User: The target is a DUF3106 domain-containing protein from Craterilacuibacter.

Target sequence: MTRRLLLCICLYALQASAGTPASPDWNELAEHERQLLAPLARDWNRYSAPKKQDMLALVPDGVTLPPAKRARLQSKLKRWAELTPAQRQLARQNWRKLQAMSPAQQQYWRQQHTPGSLAPR

Starting nanobody, numbered sequentially: QVQLVESGGGLVQAGGSLRLSCAASGFQAGDYNTWWYRQAPGKEREWVAAIIPPIFFIWYADSVKGRFTISRDNAKNTVYLQMNSLKPEDTAVYYCNVHGAGSSGGVAKYWGQGTQVTVSA

In silico complex, binder last:
């Protein structure tokens, strides 16, 4: 009897999360966060808590970027938000594989997989 | 319990090199984002370099581009900043800043204590 009630209460408590602002609304974000996440402003309040957390982990603390660098980061954040959870997980796995290579191996891999390319961004 | 320890600073002549380390303890390997900042006396803190694995974003401030290289050793849970062709203008306290998943499901942000770099003319 009490175990099933505790599981239901735990699910509600998990949504309310102990002391973590895990799902801040747009207006609860810091101004520098809103500047970098601005391309997502319209959709932000509909994002799940895990998606908001994933996006916020990518935002640098408290410095003003020059406009061109801000736009570049905004573009990367927007593309990341457009991926599915499975696509984001795959991107993380691929990055870990690449970072396990030596610099020479990384350069060789890029040359074999990106014809005529300069350095990747 | 998460800690960041910066090391590798010191006094060096202009044109010399240093390698800074940001060693994390208490993290799970591989899934955190790292920024290097620096602050000279009387100046605002500036963003110097970043490695943001999920979005394949590696970035450098224009003042250090071509001279500094950020890298990560996942096995040691350590991020490096290789600083070559150092100039007196690079004199500052250097800080690492890490964002990752919090223990309660939010975004955890950590700062190291800082390491002094002094470049003599």
């Amino acid at each position: 009897m009490t175990r099933r009630l505790l599981l239901c209460i735990c699910l509600y408590a998990l949504q309310a999360s102990a002391g973590t602002p895990a799902s801040p609304d747009w207006n609860e974000l810091a101004e520098h966060e809103r500047q970098l996440l601005a391309p997502l402003a319209r959709d932000w309040n509909r994002y799940s808590a895990p998606k908001k957390q994933d996006m916020l982990a990518l935002v640098p603390d408290g410095v003003t970027l020059p406009p061109a660098k801000r736009a570049r980061l905004q573009s990367k954040l927007k593309r990341w938000a457009e991926l599915t959870p499975a696509q984001r997980q795959l991107a993380r796995q691929n990055w870990r594989k690449l970072q396990a290579m030596s610099p020479a191996q990384q350069q060789y891999w890029r040359q074999q997989h990106t014809p005529g390319s300069l350095a990747p961004r | 319990q998460v800690q960041l320890v910066e090391s590798g600073g010191g006094l060096v002549q202009a044109g010399g090199s240093l390698r800074l380390s940001c060693a994390a303890s208490g993290f799970q390997a591989g899934d955190y984002n790292t920024w290097w900042y620096r602050q000279a006396p009387g100046k605002e803190r500036e963003w110097v370099a970043a490695i943001i694995p999920p979005i394949f974003f590696i970035w450098y401030a224009d003042s250090v581009k071509g001279r500094f290289t950020i890298s990560r050793d996942n096995a040691k849970n350590t991020v490096y900043l290789q600083m070559n062709s150092l100039k007196p203008e690079d004199t500052a306290v250097y800080y690492c800043n890490v964002h990752g998943a919090g223990s309660s499901g939010g975004v955890a942000k950590y700062w190291g204590q800082g390491t002094q770099v002094t470049v003599s003319a």

Advisor: Every structure and outcome here is a computed prediction, not a measurement.

User: What's the binding verdict on G30S+D31N+S104H? Binder G30 grazes target W95 and R96, D31 salt-bridges that arginine, and S104 has no steady partner.

Advisor: Indifferent: no real change is predicted. None of the new residues holds a contact, so the bridge seems dispensable here. The starting design remains the incumbent.

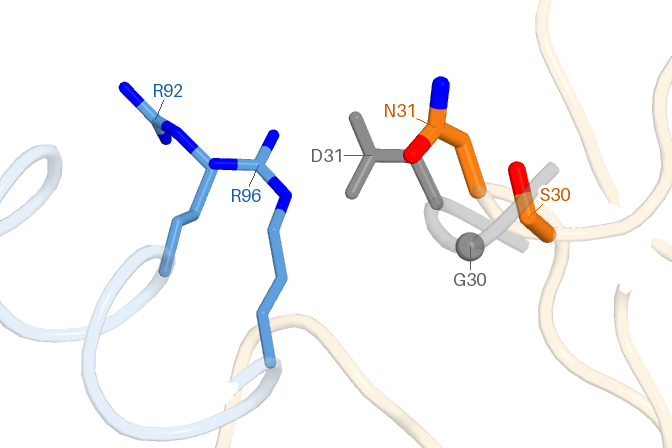
D31N and G30S near target R92 and R96, with old side chains gray, new ones orange and target residues blue. Only one of the repeated predictions is pictured each time, with dashes for its possible hydrogen bonds; the description keeps to bonds found in a majority of the models.

User: True or false: F56M+V107I strengthens binding. Binder F56 rests on target N94 and W95, and V107 on target Q53, L56 and A57.

Advisor: False; predicted binding is essentially unchanged. M56 keeps target W95, and I107 keeps target Q53 and A57. Similarly hydrophobic replacements apparently suffice.

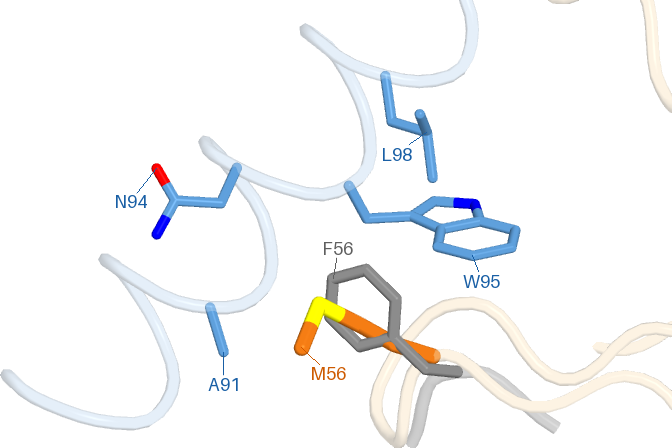
F56M beside target A91, N94, W95 and L98.

User: Assess whether P54L+I55F is likely to gain or lose affinity. Both CDR2 residues touch target W80, with P54 also on target L58 and I55 on target K76.

Advisor: Likely neither; predicted affinity holds. The pose shifts, L54 meeting target D54 and F55 reaching target L58 and L118. Both retain W80, perhaps explaining the tolerance.

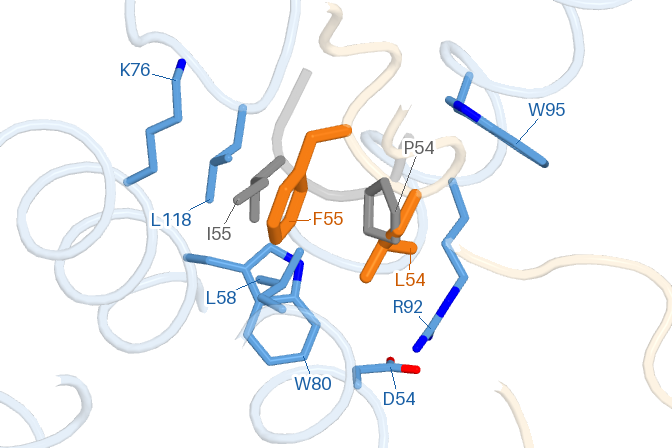
I55F and P54L among target D54, L58, K76 and W80.

User: What's the verdict on I55R+H99N? Binder I55 contacts target K76 and W80. H99, in CDR3, touches target A57 and P60 and hydrogen-bonds to target D61 and the V59 backbone.

Advisor: Unfavorable: predicted binding is far weaker, and no reliable pose emerges. Arginine may suit that greasy, lysine-flanked spot poorly, or asparagine may fail to replace histidine's bonds. The mutant cannot separate them.

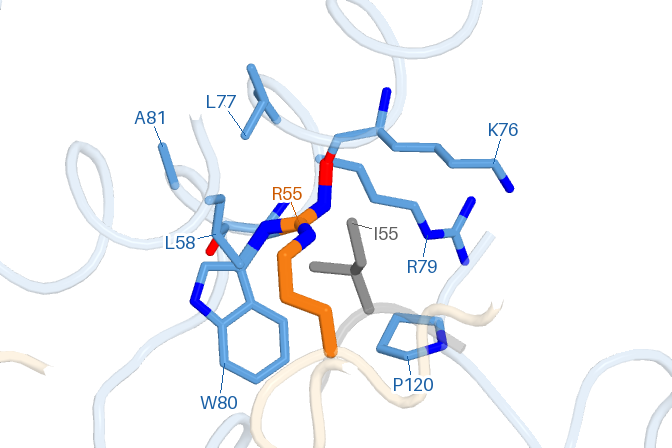
I55R near target L58, K76, R79 and W80.

User: True or false: S104K strengthens binding. This CDR3 serine has no lasting target contact.

Advisor: False; computed binding stays about level. Lysine finds no steady partner either, so its charge probably goes unused.

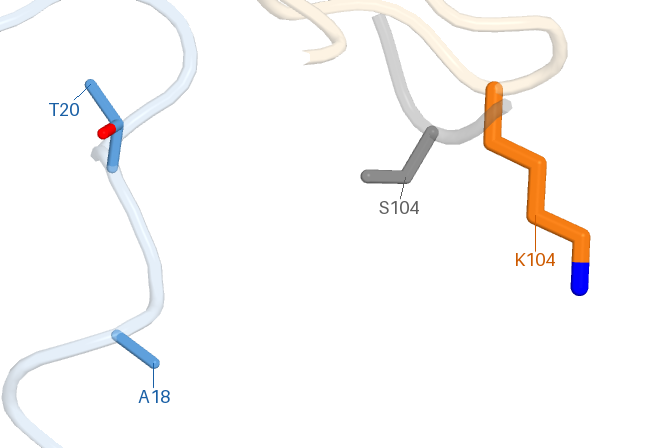
S104K near target A18 and T20.

User: Is I58L likely to gain or lose affinity? Binder I58 only brushes target R72.

Advisor: Neither, by prediction. Leucine just skims target P120, suggesting a peripheral position in this design.

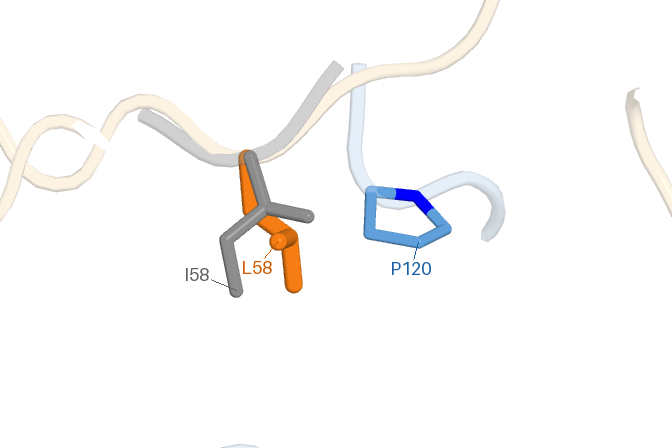
I58L near target P120, with the old binder overlaid on the new pose.

User: What's the verdict on I51L+N97S? Binder I51 lacks a steady contact, and N97 grazes target D61.

Advisor: Indifferent, with similar binding expected. L51 reaches target W95 and S97 still grazes D61, but the added packing brings no evident benefit.

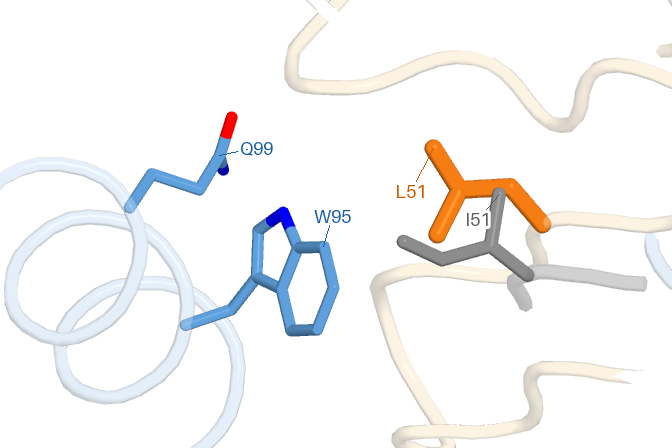
I51L beside target W95 and Q99.

User: True or false: P54G+G105R+G106R strengthens binding. Binder P54 lies against target L58 and W80, and both CDR3 glycines skim target Q53.

Advisor: False; predicted binding hardly moves. The pose shifts and G54 barely reaches target W80. R105 packs against target P21 and A22, its backbone bonding to target Q53, while R106 makes only glancing contacts. Gains may offset losses.

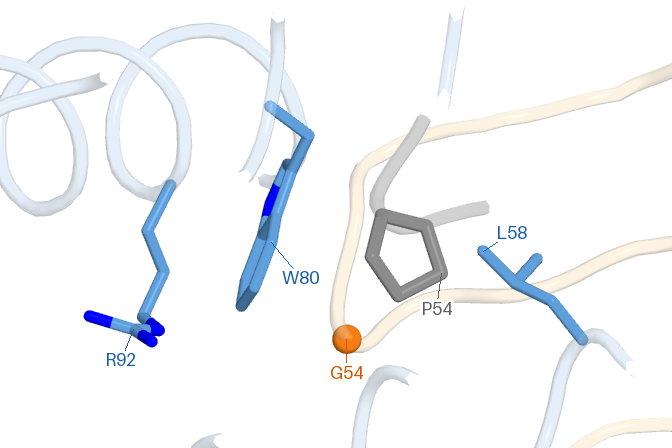
P54G near target L58, W80 and R92.

User: Assess I55L for gain or loss of affinity. The isoleucine sits against target K76 and W80.

Advisor: Likely to gain affinity, according to the model, making this the incumbent. Leucine keeps those partners and adds target L58. Branching farther from the backbone may fit this hydrophobic patch better. Elsewhere, binder W47 trades target P60 and V63 for K69, and binder W59 gains target L73.

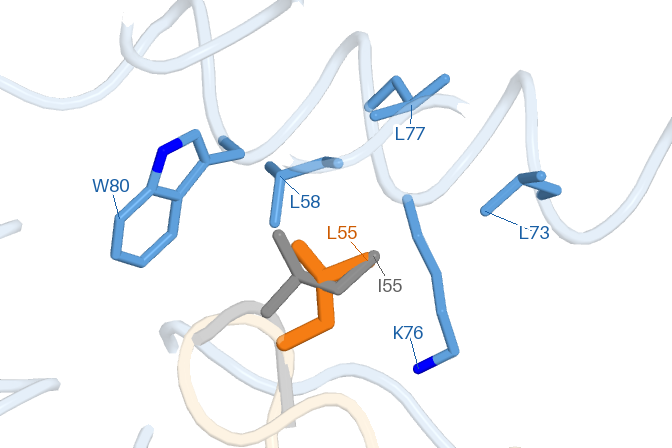
I55L among target L58, L73, K76, L77 and W80.

User: What's the verdict on I51V+P54I? In the incumbent, I51 touches target W95, and P54 touches target L58 and W80.

Advisor: Indifferent: predicted binding matches the incumbent's. V51 nearly loses target W95, while I54 keeps proline's partners and adds target D54. Position 54 seems accommodating.

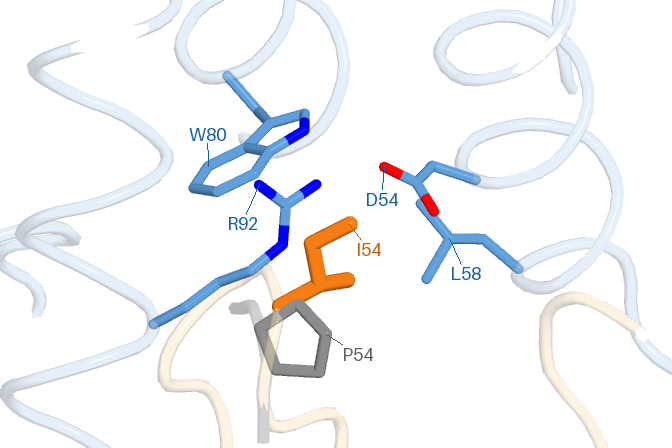
P54I beside target D54, L58, W80 and R92.

User: True or false: F57D+A101V strengthens binding. Binder F57 leans on target R72 and K76, while A101 has no steady partner.

Advisor: True, predicted binding improves, and both changes enter the incumbent. D57 forms salt bridges with target R72 and K76, and V101 brushes target Q53, D54 and A57. An acid plausibly suits those basic neighbors, though neither change is isolated.

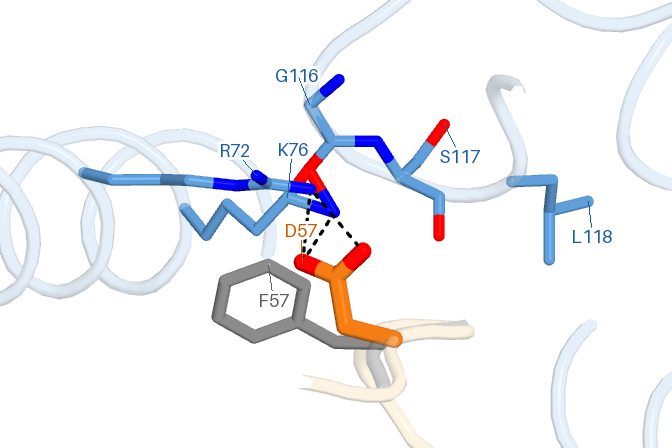
F57D beside target R72 and K76.

User: Would N97G gain or lose affinity? Binder N97, at the base of CDR3, now hydrogen-bonds to target D61.

Advisor: It is predicted to lose affinity, so the incumbent stays. Glycine has no side chain to make that bond and may also loosen the loop. The bond appears useful in this design, although earlier designs barely make the contact.

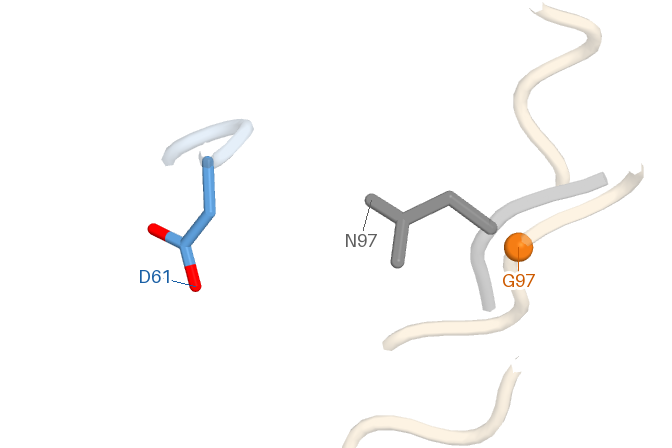
N97G beside target D61.

User: What's the verdict on A29I+F56G+G100I? Binder A29 grazes target R96, and G100 target A57. F56 now nestles among target A91, N94, W95, L98 and W109.

Advisor: Unfavorable: much weaker binding is expected. Neither isoleucine holds a contact, G56 only skims target W95, and binder N97 loses its bond to target D61. Bulk at 100 might distort CDR3, but no single change can be blamed.

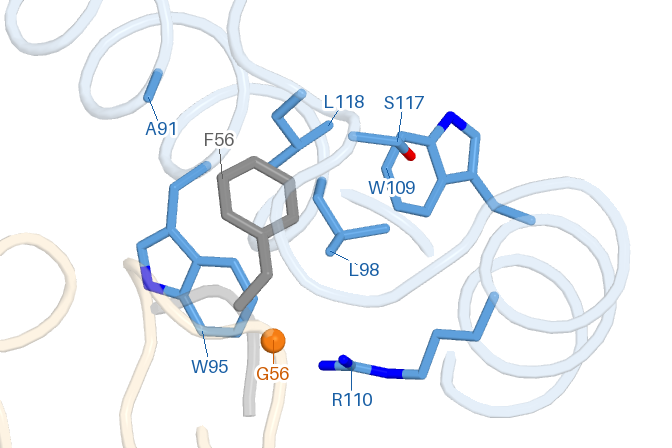
F56G near target A91, W95, L98 and W109.

User: True or false: A29P+D57N strengthens binding. Binder A29 brushes target R96, and D57 bridges target R72 and K76.

Advisor: False; modelled binding is about the same. P29 has no steady contact, and N57 gives up the salt bridges to rest on target W95. The negative charge therefore looks nonessential, weakening the charge explanation for F57D+A101V.

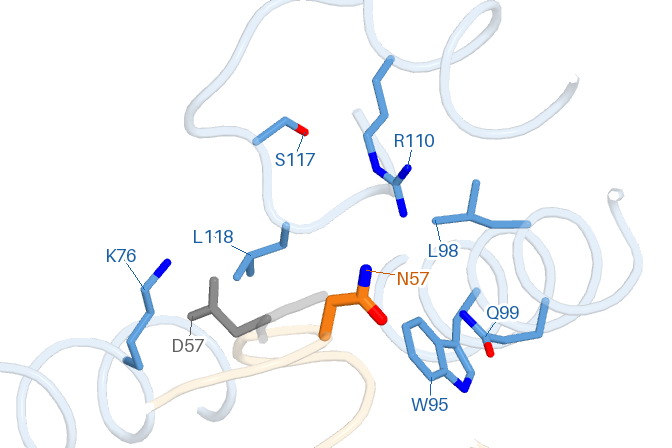
D57N near target K76 and W95.

User: Assess P54V+K109W for gain or loss. Binder P54 contacts target L58 and W80, and K109, in CDR3, salt-bridges target D61.

Advisor: A large loss of affinity is predicted. V54 keeps proline's partners and adds target R92. Binder W109 merely grazes target D61 and residues 15 to 17, and binder N97's bond to D61 disappears too. Since other mutants tolerate changes at 54, losing the lysine is the likelier cause.

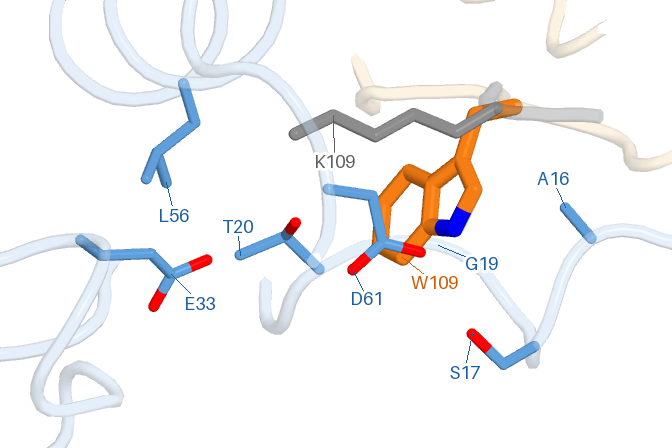
K109W near target A16, S17, E33 and D61.

User: What's the verdict on F56G+S103R+K109R? Binder F56 packs around target W95, S103 has no steady partner, and K109 pairs with target D61.

Advisor: Favorable: stronger binding is predicted, and this becomes the incumbent. R109 keeps the salt bridge and adds hydrogen bonds to the backbone of target L56 and V59, plausibly through arginine's extra donors. R103 finds no steady partner. G56 just brushes target W95 and R110, while binder I58 moves onto W95. Credit cannot be assigned, but F56G alone probably doesn't explain the poor result of A29I+F56G+G100I.

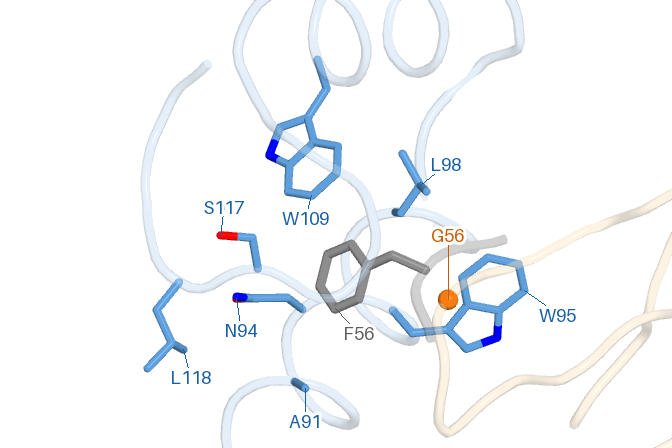
F56G near target A91, N94, W95 and L98.

User: True or false: I58L strengthens binding now that binder I58 rests on target W95.

Advisor: False; predicted binding is essentially unchanged, and the incumbent stands. Leucine contacts target R110 instead, apparently an even trade.

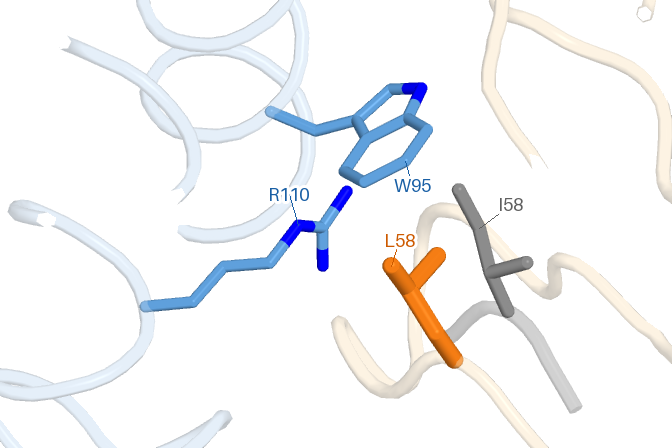
I58L beside target W95 and R110.

User: Which design is best overall?

Advisor: The one carrying I55L+F56G+F57D+A101V+S103R+K109R. Its predicted binding is far better than the start's, with a confidently modelled interface.

Its sequence: QVQLVESGGGLVQAGGSLRLSCAASGFQAGDYNTWWYRQAPGKEREWVAAIIPPLGDIWYADSVKGRFTISRDNAKNTVYLQMNSLKPEDTAVYYCNVHGVGRSGGVARYWGQGTQVTVSA

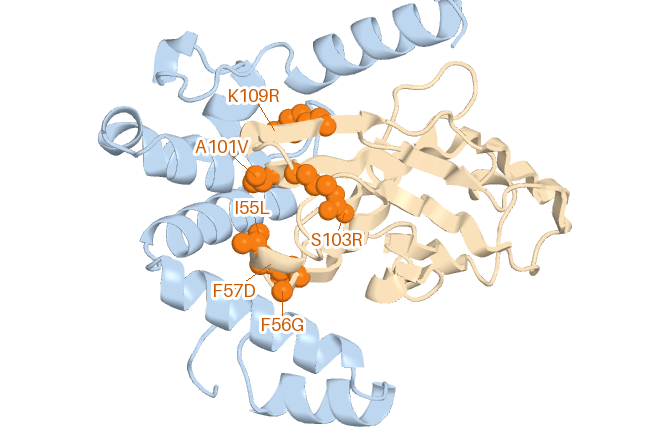
The final complex, with the target pale blue, the binder pale orange and side chains differing from the start as orange spheres.

User: What does this target want from a binder?

Advisor: The predictions favor polar partners for the target's loop around D61: a positive side chain at binder 109, arginine in the best design, and asparagine at 97. Binder H99 also bonds to the target backbone just before that loop.

They also favor hydrophobic packing against target L58, K76 and W80. Leucine at binder 55 is the only change predicted to help on its own. Binder W35, Y37, W47, W59 and W111 cover the target from P60 to L73, though no mutant tests them. Aspartate or asparagine serves at 57, and binder 51, 54, 56, 58 and 104 accept some variety.

The predictions argue against glycine at 97 and, less directly, tryptophan at 109. The combinations I55R+H99N and A29I+F56G+G100I are also best avoided, although the responsible changes remain uncertain.